# Side-chain swaps in a minibinder against a YdhG-like domain-containing protein

The surface covered by this binder ran along a target helix rich in arginine and lysine, and continued across neighbouring strands and loops bearing aromatic side chains. The target was a YdhG-like domain-containing protein, and the binder was a 63-residue design with three helices. Every structure and effect here was computed, so real binding may differ.

Target sequence: MADSRTNAENTAATDAEAQTFTEEERAAMRERAKEQRRSRRASKADGERDVLEKIAEMDEPDRSMAERIHAIIKESAPDLTPRTWYGMPAYAKNGSVVCFFQSAGKFKTRYATLGFNDSANLDDGTMWPTAYALKELTPADEERIRELVKKAVS

Starting binder: SLEEAIKFLIWFIRHNFPDEVAHASDEELRRVVKEAYEIMLEVSDDLEVDAAYLARAIIKKLQ

The two are predicted to dock like this:
């Protein structure tokens, strides 16, 4: 008697896991992953260097905003460790990303984003923002960001 | 974890590219995201995946 569980499992797995990427697409994705792994091994000891390289790749106004935010975070929350996270500048405490900067140009969005994860201590009652749209940074915006970052790590 | 990465990537794509994936069901998007992420993990289980690269590949496949 054939194992009906094996047949059903194979059929369900085939249906649920039907391939959408061609062999050529899969190969290109593997090559991209190999390039990223090789790059990280070359600079694995310096997460800030990796972040600064990502910032340098950005177009304006993203690059200038990312540079200012990086400086603000270093000043306001020196315990956060810069690192790349999903290809973005990010700032982590104890291995948990607290906040990140998403460029508008790289991601082809209307605005850049300064985002905060669950580890950010931004709780304020029952509702509070966790992401901010950025088109430019005024001195007032920089002061707001400084306050947000200090609160996020408090 | 794999599940956390898939959740993040789905959220990322829906949030940043809503019009480009509006036609895709949650099940279809999850399946394509999972497949793309797993392909990248074949190279390294410690891989930090570039979200912009993956999003573009996924959106193109869904179109």
């Amino acid at each position: 008697m054939a194992d009906s569980r094996t047949n059903a499992e194979n059929t369900a797995a085939t249906d649920a896991e039907a391939q959408t990427f061609t062999e050529e697409e899969r190969a290109a994705m593997r090559e991209r992953a190999k390039e990223q792994r090789r790059s990280r091994r070359a600079s694995k000891a310096d997460g800030e260097r990796d972040v600064l390289e990502k910032i340098a790749e950005m177009d304006e106004p993203d690059r200038s905003m990312a540079e200012r935010i990086h400086a603000i975070i270093k000043e306001s929350a020196p315990d956060l460790t810069p690192r790349t996270w999903y290809g973005m500048p990010a700032y982590a405490k104890n291995g948990s990303v607290v906040c990140f900067f998403q460029s508008a140009g790289k991601f082809k969005t209307r605005y850049a984003t300064l985002g905060f994860n669950d580890s950010a201590n931004l709780d304020d009652g029952t509702m509070w923002p966790t992401a901010y749209a950025l088109k430019e940074l005024t001195p007032a915006d920089e002061e707001r960001i400084r306050e947000l970052v200090k609160k996020a790590v408090s | 974890s794999l599940e956390e990465a898939i959740k993040f990537l789905i959220w990322f794509i829906r949030h940043n590219f809503p019009d480009e994936v509006a036609h895709a069901s949650d099940e279809e998007l999850r399946r394509v995201v999972k497949e793309a992420y797993e392909i990248m993990l074949e190279v390294s289980d410690d891989l930090e995946v570039d979200a912009a690269y993956l999003a573009r590949a996924i959106i193109k496949k869904l179109q």

Each mutant was made from the current lead, meaning the best design up to that point, and compared with it. All swaps were in the binder.

## Polar contacts and the target's helix

The first mutant carried p.Asn16Glu in helix 1, where the asparagine had hydrogen-bonded to target Gln102 and rested against Thr109. Modelled with the target, it was seemingly a weaker binder. It had no reliable placement, so its contacts could not be read. Glutamate is longer, charged and lacks the amide's hydrogen-bond donor, any of which might have mattered.

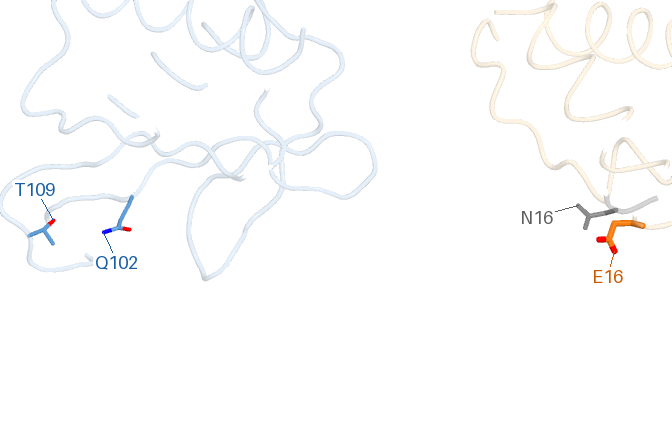
The p.Asn16Glu site by target Gln102 and Thr109, with the old side chain gray, the new one orange and target residues blue, as in all close-ups. Each close-up shows one of several predicted models, with close polar atoms joined by dashes; the text goes by what most predictions agree on, which may be fewer bonds.

The swap p.Asp50Glu lengthened an acid in the loop before helix 3 that had formed a salt bridge with target Lys106. When it was introduced, the predicted complex was weaker, and the binder's position became uncertain. Since the charge was unchanged, the shorter reach of aspartate may have suited this loop better.

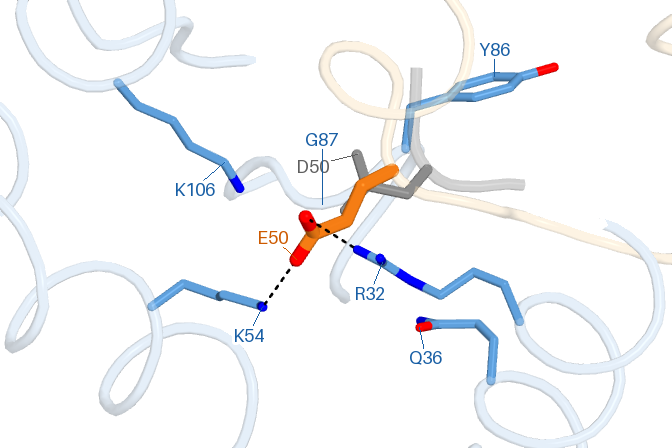
The p.Asp50Glu site with target Arg32, Gln36, Tyr86 and Lys106.

Next, p.Glu35Lys was paired with p.Tyr53Gly. Glu35, in helix 2, had touched target Gln19 and Phe21, hydrogen-bonded to Thr20 and paired with Arg26. Tyr53, in helix 3, had lain against target Met29 and Arg32. The predicted binding outcome was a large loss, with no trustworthy arrangement of the two chains. A positive charge beside an arginine and the removal of a ring were both plausible causes, but could not be separated.

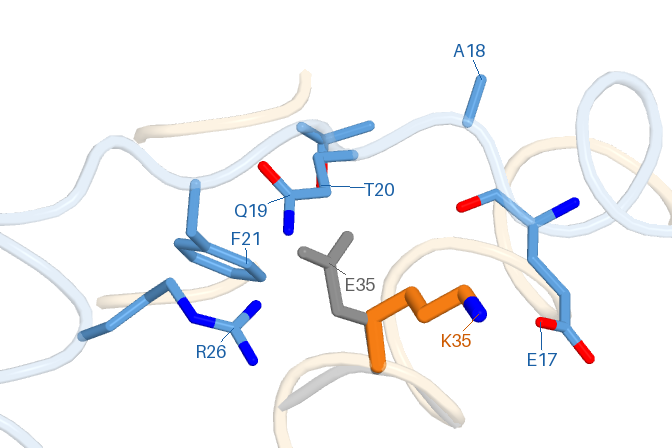
The p.Glu35Lys swap, laid onto the earlier design's pose, near target Thr20, Phe21 and Arg26.

## Around target Phe107 and Met29

In helix 1, p.Phe12Val replaced a ring that had pressed against target Gln102 and Phe107. Following this swap, the modelled complex showed greatly improved binding, and the mutant became the current lead. Valine kept only the Phe107 contact, while binder His15 gained a hydrogen bond to target Thr113. Farther away, binder Met40 moved from target Met29 to Arg32, and the backbone of binder Glu48 bonded to target Gln36. The smaller side chain probably let the binder settle more comfortably.

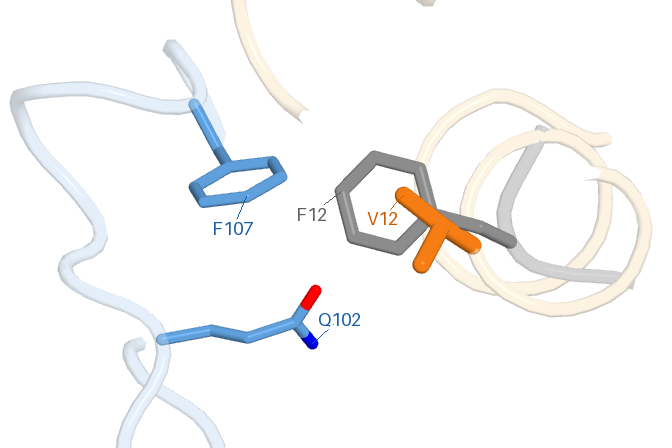
The p.Phe12Val swap beside target Gln102 and Phe107.

The swap p.Tyr53Trp enlarged the ring lying on target Met29 and Arg32. Against the current lead, it likely lost on binding. Tryptophan touched the same residues, and binder Leu47 added contacts with target Gln36 and Arg37, so the contacts did not explain the decline.

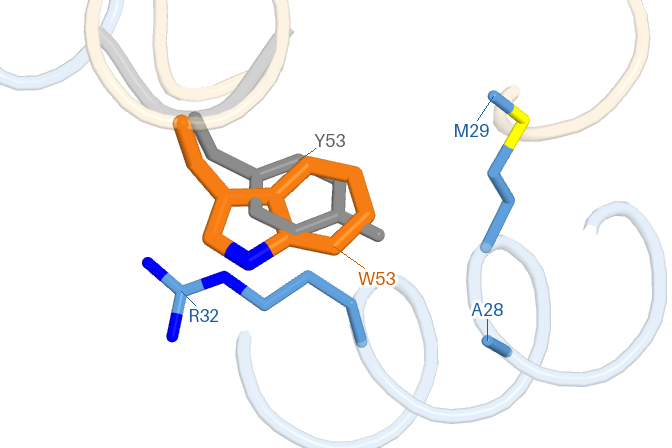
The p.Tyr53Trp swap with target Ala28, Met29 and Arg32.

Next door, p.Ala52Tyr replaced a methyl group that had touched target Lys106 and Phe107. In the model, this mutant seemed about the same as a binder, and it was not kept. Tyrosine had the same partners. Binder Asn16 and Phe17 gained contact with target Phe107, but binder Val43 lost its hold on target Ala33 and Arg37, so gains and losses may have cancelled.

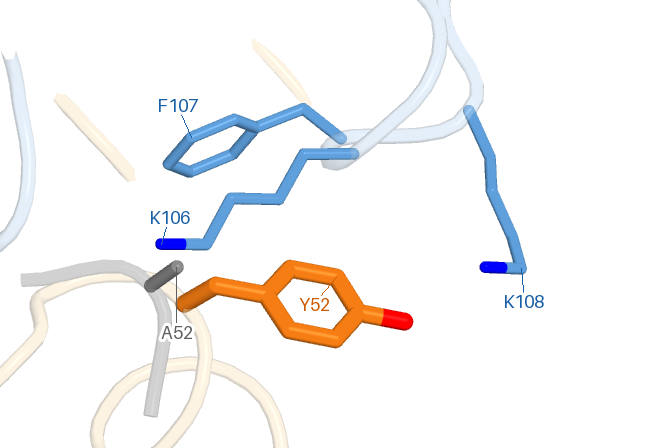
The p.Ala52Tyr swap near target Lys106, Phe107 and Lys108.

## The loop between helices 2 and 3

The swap p.Glu48Phe removed an acid that, in the current lead, lay along target Thr84, Trp85 and Tyr86. It had hydrogen-bonded to the first of these and to the backbone of the other two, while its own backbone bonded to target Gln36. With phenylalanine introduced, the predicted complex was much weaker. The ring touched only target Arg40, presumably because it could not replace the carboxylate's polar contacts.

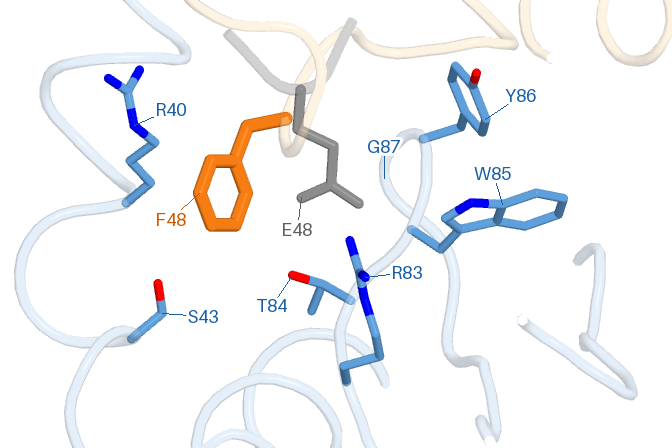
The p.Glu48Phe swap among target Arg40, Arg83, Thr84, Trp85 and Tyr86.

The next mutant combined p.Ser44Thr with p.Tyr53Trp. Ser44 had only grazed target Arg37, and Tyr53 still lay on target Met29 and Arg32. The computed binding outcome was a gain, and both swaps entered the current lead. Threonine nestled against target Ala33 and Arg37, while tryptophan now reached Ala28 as well as Met29 and Arg32. Because tryptophan alone had fared worse, threonine's extra methyl may have helped seat the larger ring, although threonine was never tried alone.

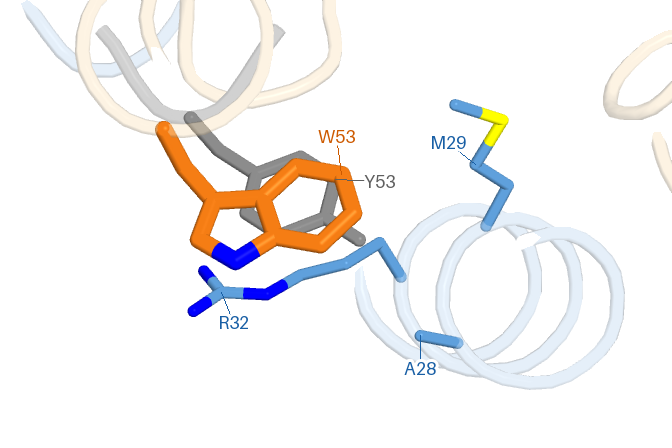
The p.Tyr53Trp swap in the double mutant, with target Ala28, Met29 and Arg32.

Then p.Ala5Glu was paired with p.Glu48Gln. Ala5, in helix 1, had scarcely reached target Tyr86. Glu48 by now formed salt bridges with target Arg40 and Arg83 while resting on Trp85 and Tyr86. Following these swaps, the modelled complex showed severely impaired binding. Glu5 hydrogen-bonded to target Trp85 and Tyr86, and Gln48 bonded to Thr84, but the salt bridges at 48 were gone. Losing that charge was a reasonable suspect, though Glu5 could have contributed.

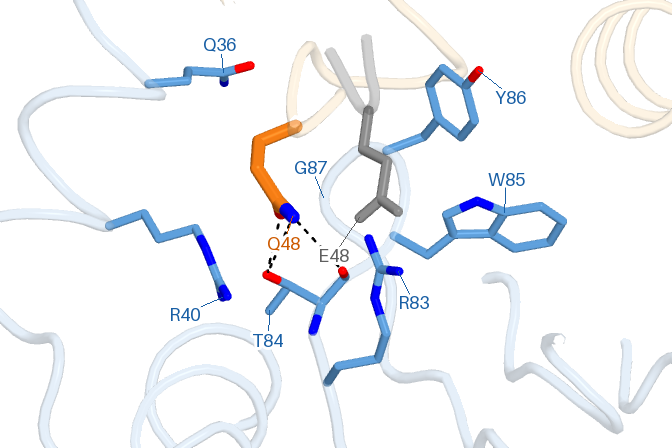
The p.Glu48Gln swap with target Arg40, Arg83, Thr84, Trp85 and Tyr86.

Another mutant joined p.Glu48Asp, shortening that same salt-bridging acid, with p.Ala52Lys, at the alanine touching target Lys106 and Phe107. Against the current lead, it likely lost on binding by a wide margin. The model found no dependable way to dock it. Aspartate may have fallen short of the arginines, or the new lysine may have been repelled by target Lys106.

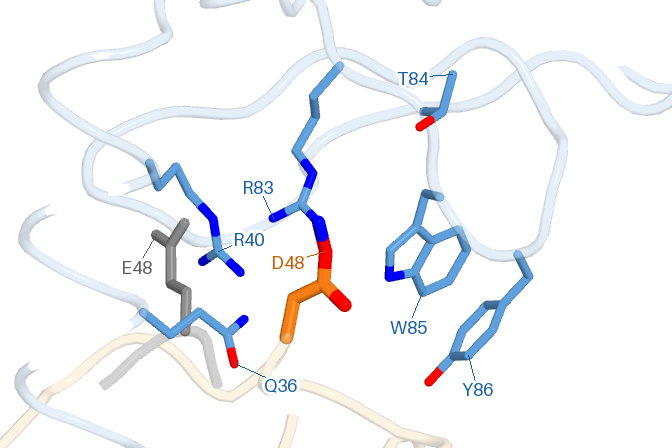
The p.Glu48Asp site with target Arg40, Arg83, Trp85 and Tyr86.

The swap p.Val49Pro altered a loop residue that had leaned on target Arg32 and Gln36. Modelled in the complex, this mutant appeared a far weaker binder. Proline touched target Tyr86 instead, and binder Val43 and Asp46 lost contacts along the target's helix, despite new polar contacts elsewhere. Proline restricts the backbone and lacks an amide hydrogen, so it probably reshaped the loop.

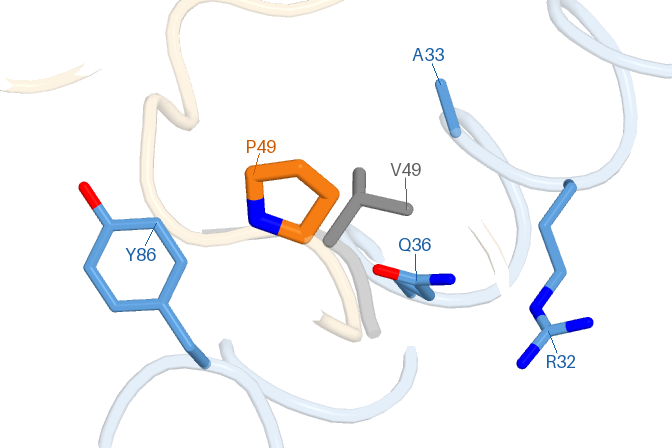
The p.Val49Pro swap near target Arg32, Ala33, Gln36 and Tyr86.

## The face of helix 2

The swap p.Met40Ser shortened a side chain that had packed against target Met29 and Ala33. Once it was introduced, the predicted complex was much weaker. Serine hardly reached either residue, and binder Val43 and Thr44 also came away from target Ala33. A small polar group likely left this hydrophobic patch underfilled, and a new salt bridge from binder Asp50 to target Arg32 did not make up for it.

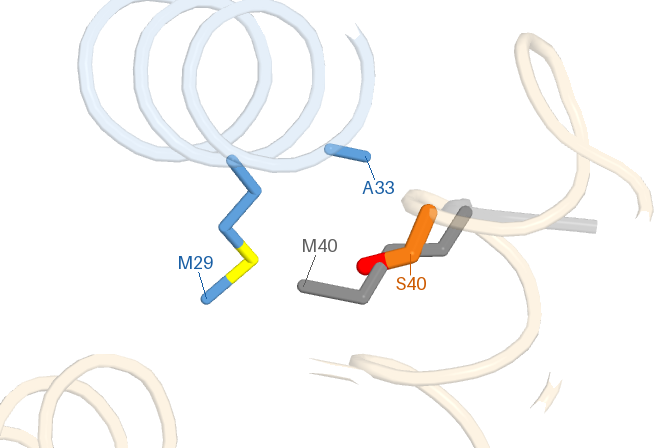
The p.Met40Ser swap opposite target Met29 and Ala33.

Beside it, p.Ile39Glu put an acid where isoleucine had sat against target Phe21, Arg26 and Met29. The predicted binding outcome was a heavy loss. Glutamate made a salt bridge with target Arg26 and touched Thr20 and Phe21, but gave up Met29. Binder Val32 also left target Phe21. The ion pair was apparently poor compensation for placing a charge in a greasy cluster.

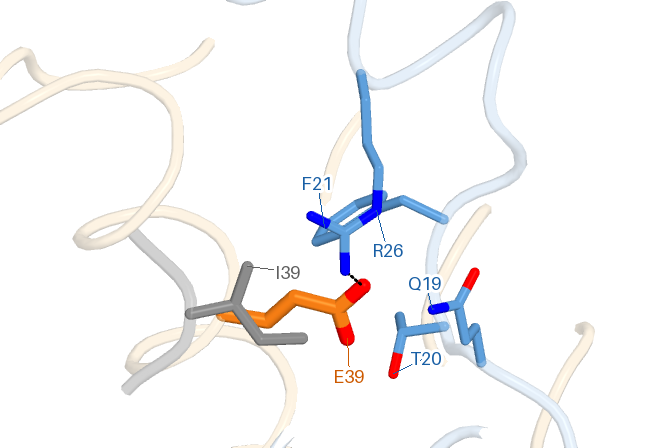
The p.Ile39Glu swap, with the old binder laid onto the new pose, near target Thr20, Phe21 and Arg26.

## Aromatic positions across the interface

Just after helix 1, p.Phe17Tyr added a hydroxyl to a ring that had rested on target Phe107. Following the swap, the modelled complex showed improved binding, and this mutant became the current lead. Tyr17 hydrogen-bonded to the backbone of target Phe107, and binder Ala51 gained contact with the same residue. The hydroxyl probably supplied a directional anchor with little change in shape.

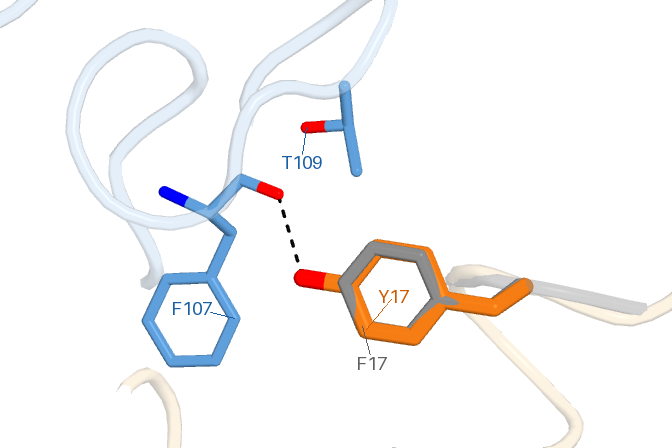
The p.Phe17Tyr swap by target Phe107 and Thr109.

The swap p.Trp53Tyr restored the original residue where tryptophan had covered target Ala28, Met29 and Arg32. Against the current lead, it likely lost on binding. Tyrosine kept only Arg32, and the nearby loop rearranged, with binder Asp50 gaining and Val49 losing contact with that arginine. Tryptophan's broader coverage therefore seemed useful with Thr44 and Tyr17 present, although it had not helped without them.

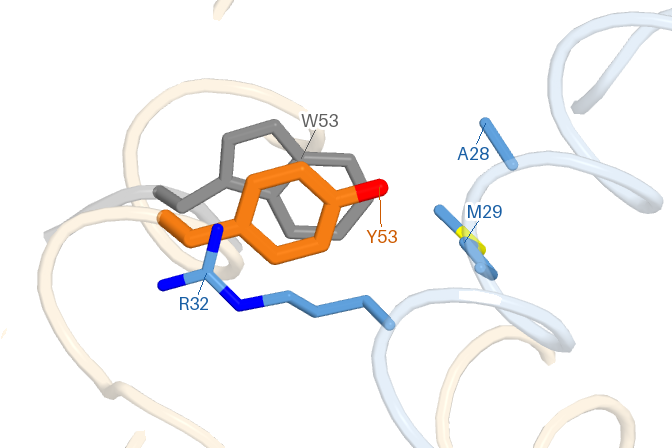
The p.Trp53Tyr swap with target Ala28, Met29 and Arg32.

The pair p.Phe8Tyr and p.Glu48Phe changed both sides of the contact with target Trp85 and Tyr86. Phe8, in helix 1, had also touched target Met88 and Phe100, while Glu48 had bridged to target Arg40 and Arg83. In the model, this mutant looked a much weaker binder and could not be placed with confidence. Phe48 had already fared badly alone, so the effect of the hydroxyl at 8 remained unknown.

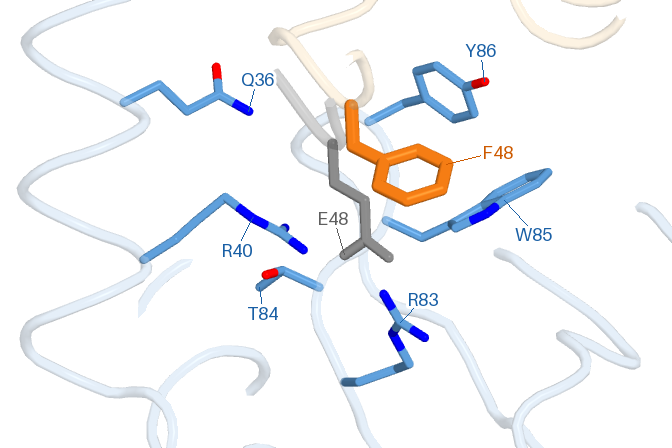
The p.Glu48Phe site in the double mutant, with target Arg40, Arg83, Trp85 and Tyr86.

## What the target wants from a binder

The best design overall carried p.Phe12Val, p.Phe17Tyr, p.Ser44Thr and p.Tyr53Trp. It was predicted to bind far better than the starting design, with a confidently modelled interface.

Final binder: SLEEAIKFLIWVIRHNYPDEVAHASDEELRRVVKEAYEIMLEVTDDLEVDAAWLARAIIKKLQ

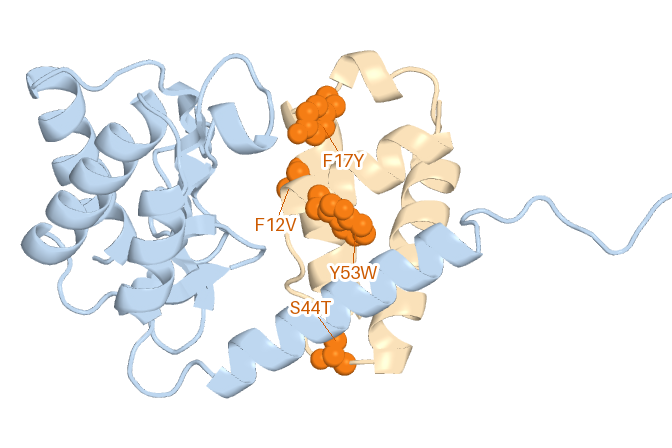
The whole final complex, with the target pale blue, the binder pale orange and side chains differing from the start as orange spheres.

Along the target's helix and the loop before it, the predictions favored hydrophobic coverage of Phe21, Met29 and Ala33 by binder Ile39 and Met40. They favored Trp53 over target Ala28, Met29 and Arg32, but only in designs that also had Thr44.

Around target Phe107, they favored compact valine at binder position 12 and a hydrogen-bonding tyrosine at 17, while 52 tolerated alanine or tyrosine. Binder Phe8 sat among the target's Trp85, Tyr86 and Phe100, though it was never varied alone.

For polar contacts, the predictions favored binder Glu48 by target Arg40 and Arg83, Asp50 by target Lys106, and neutral Asn16 by target Gln102. Every mutant that replaced Glu48 did much worse in the model. The other changes to avoid, on these predictions, were lengthening the acid at 50, putting glutamate at 16 or 39, shrinking 40 to serine, and placing proline at 49.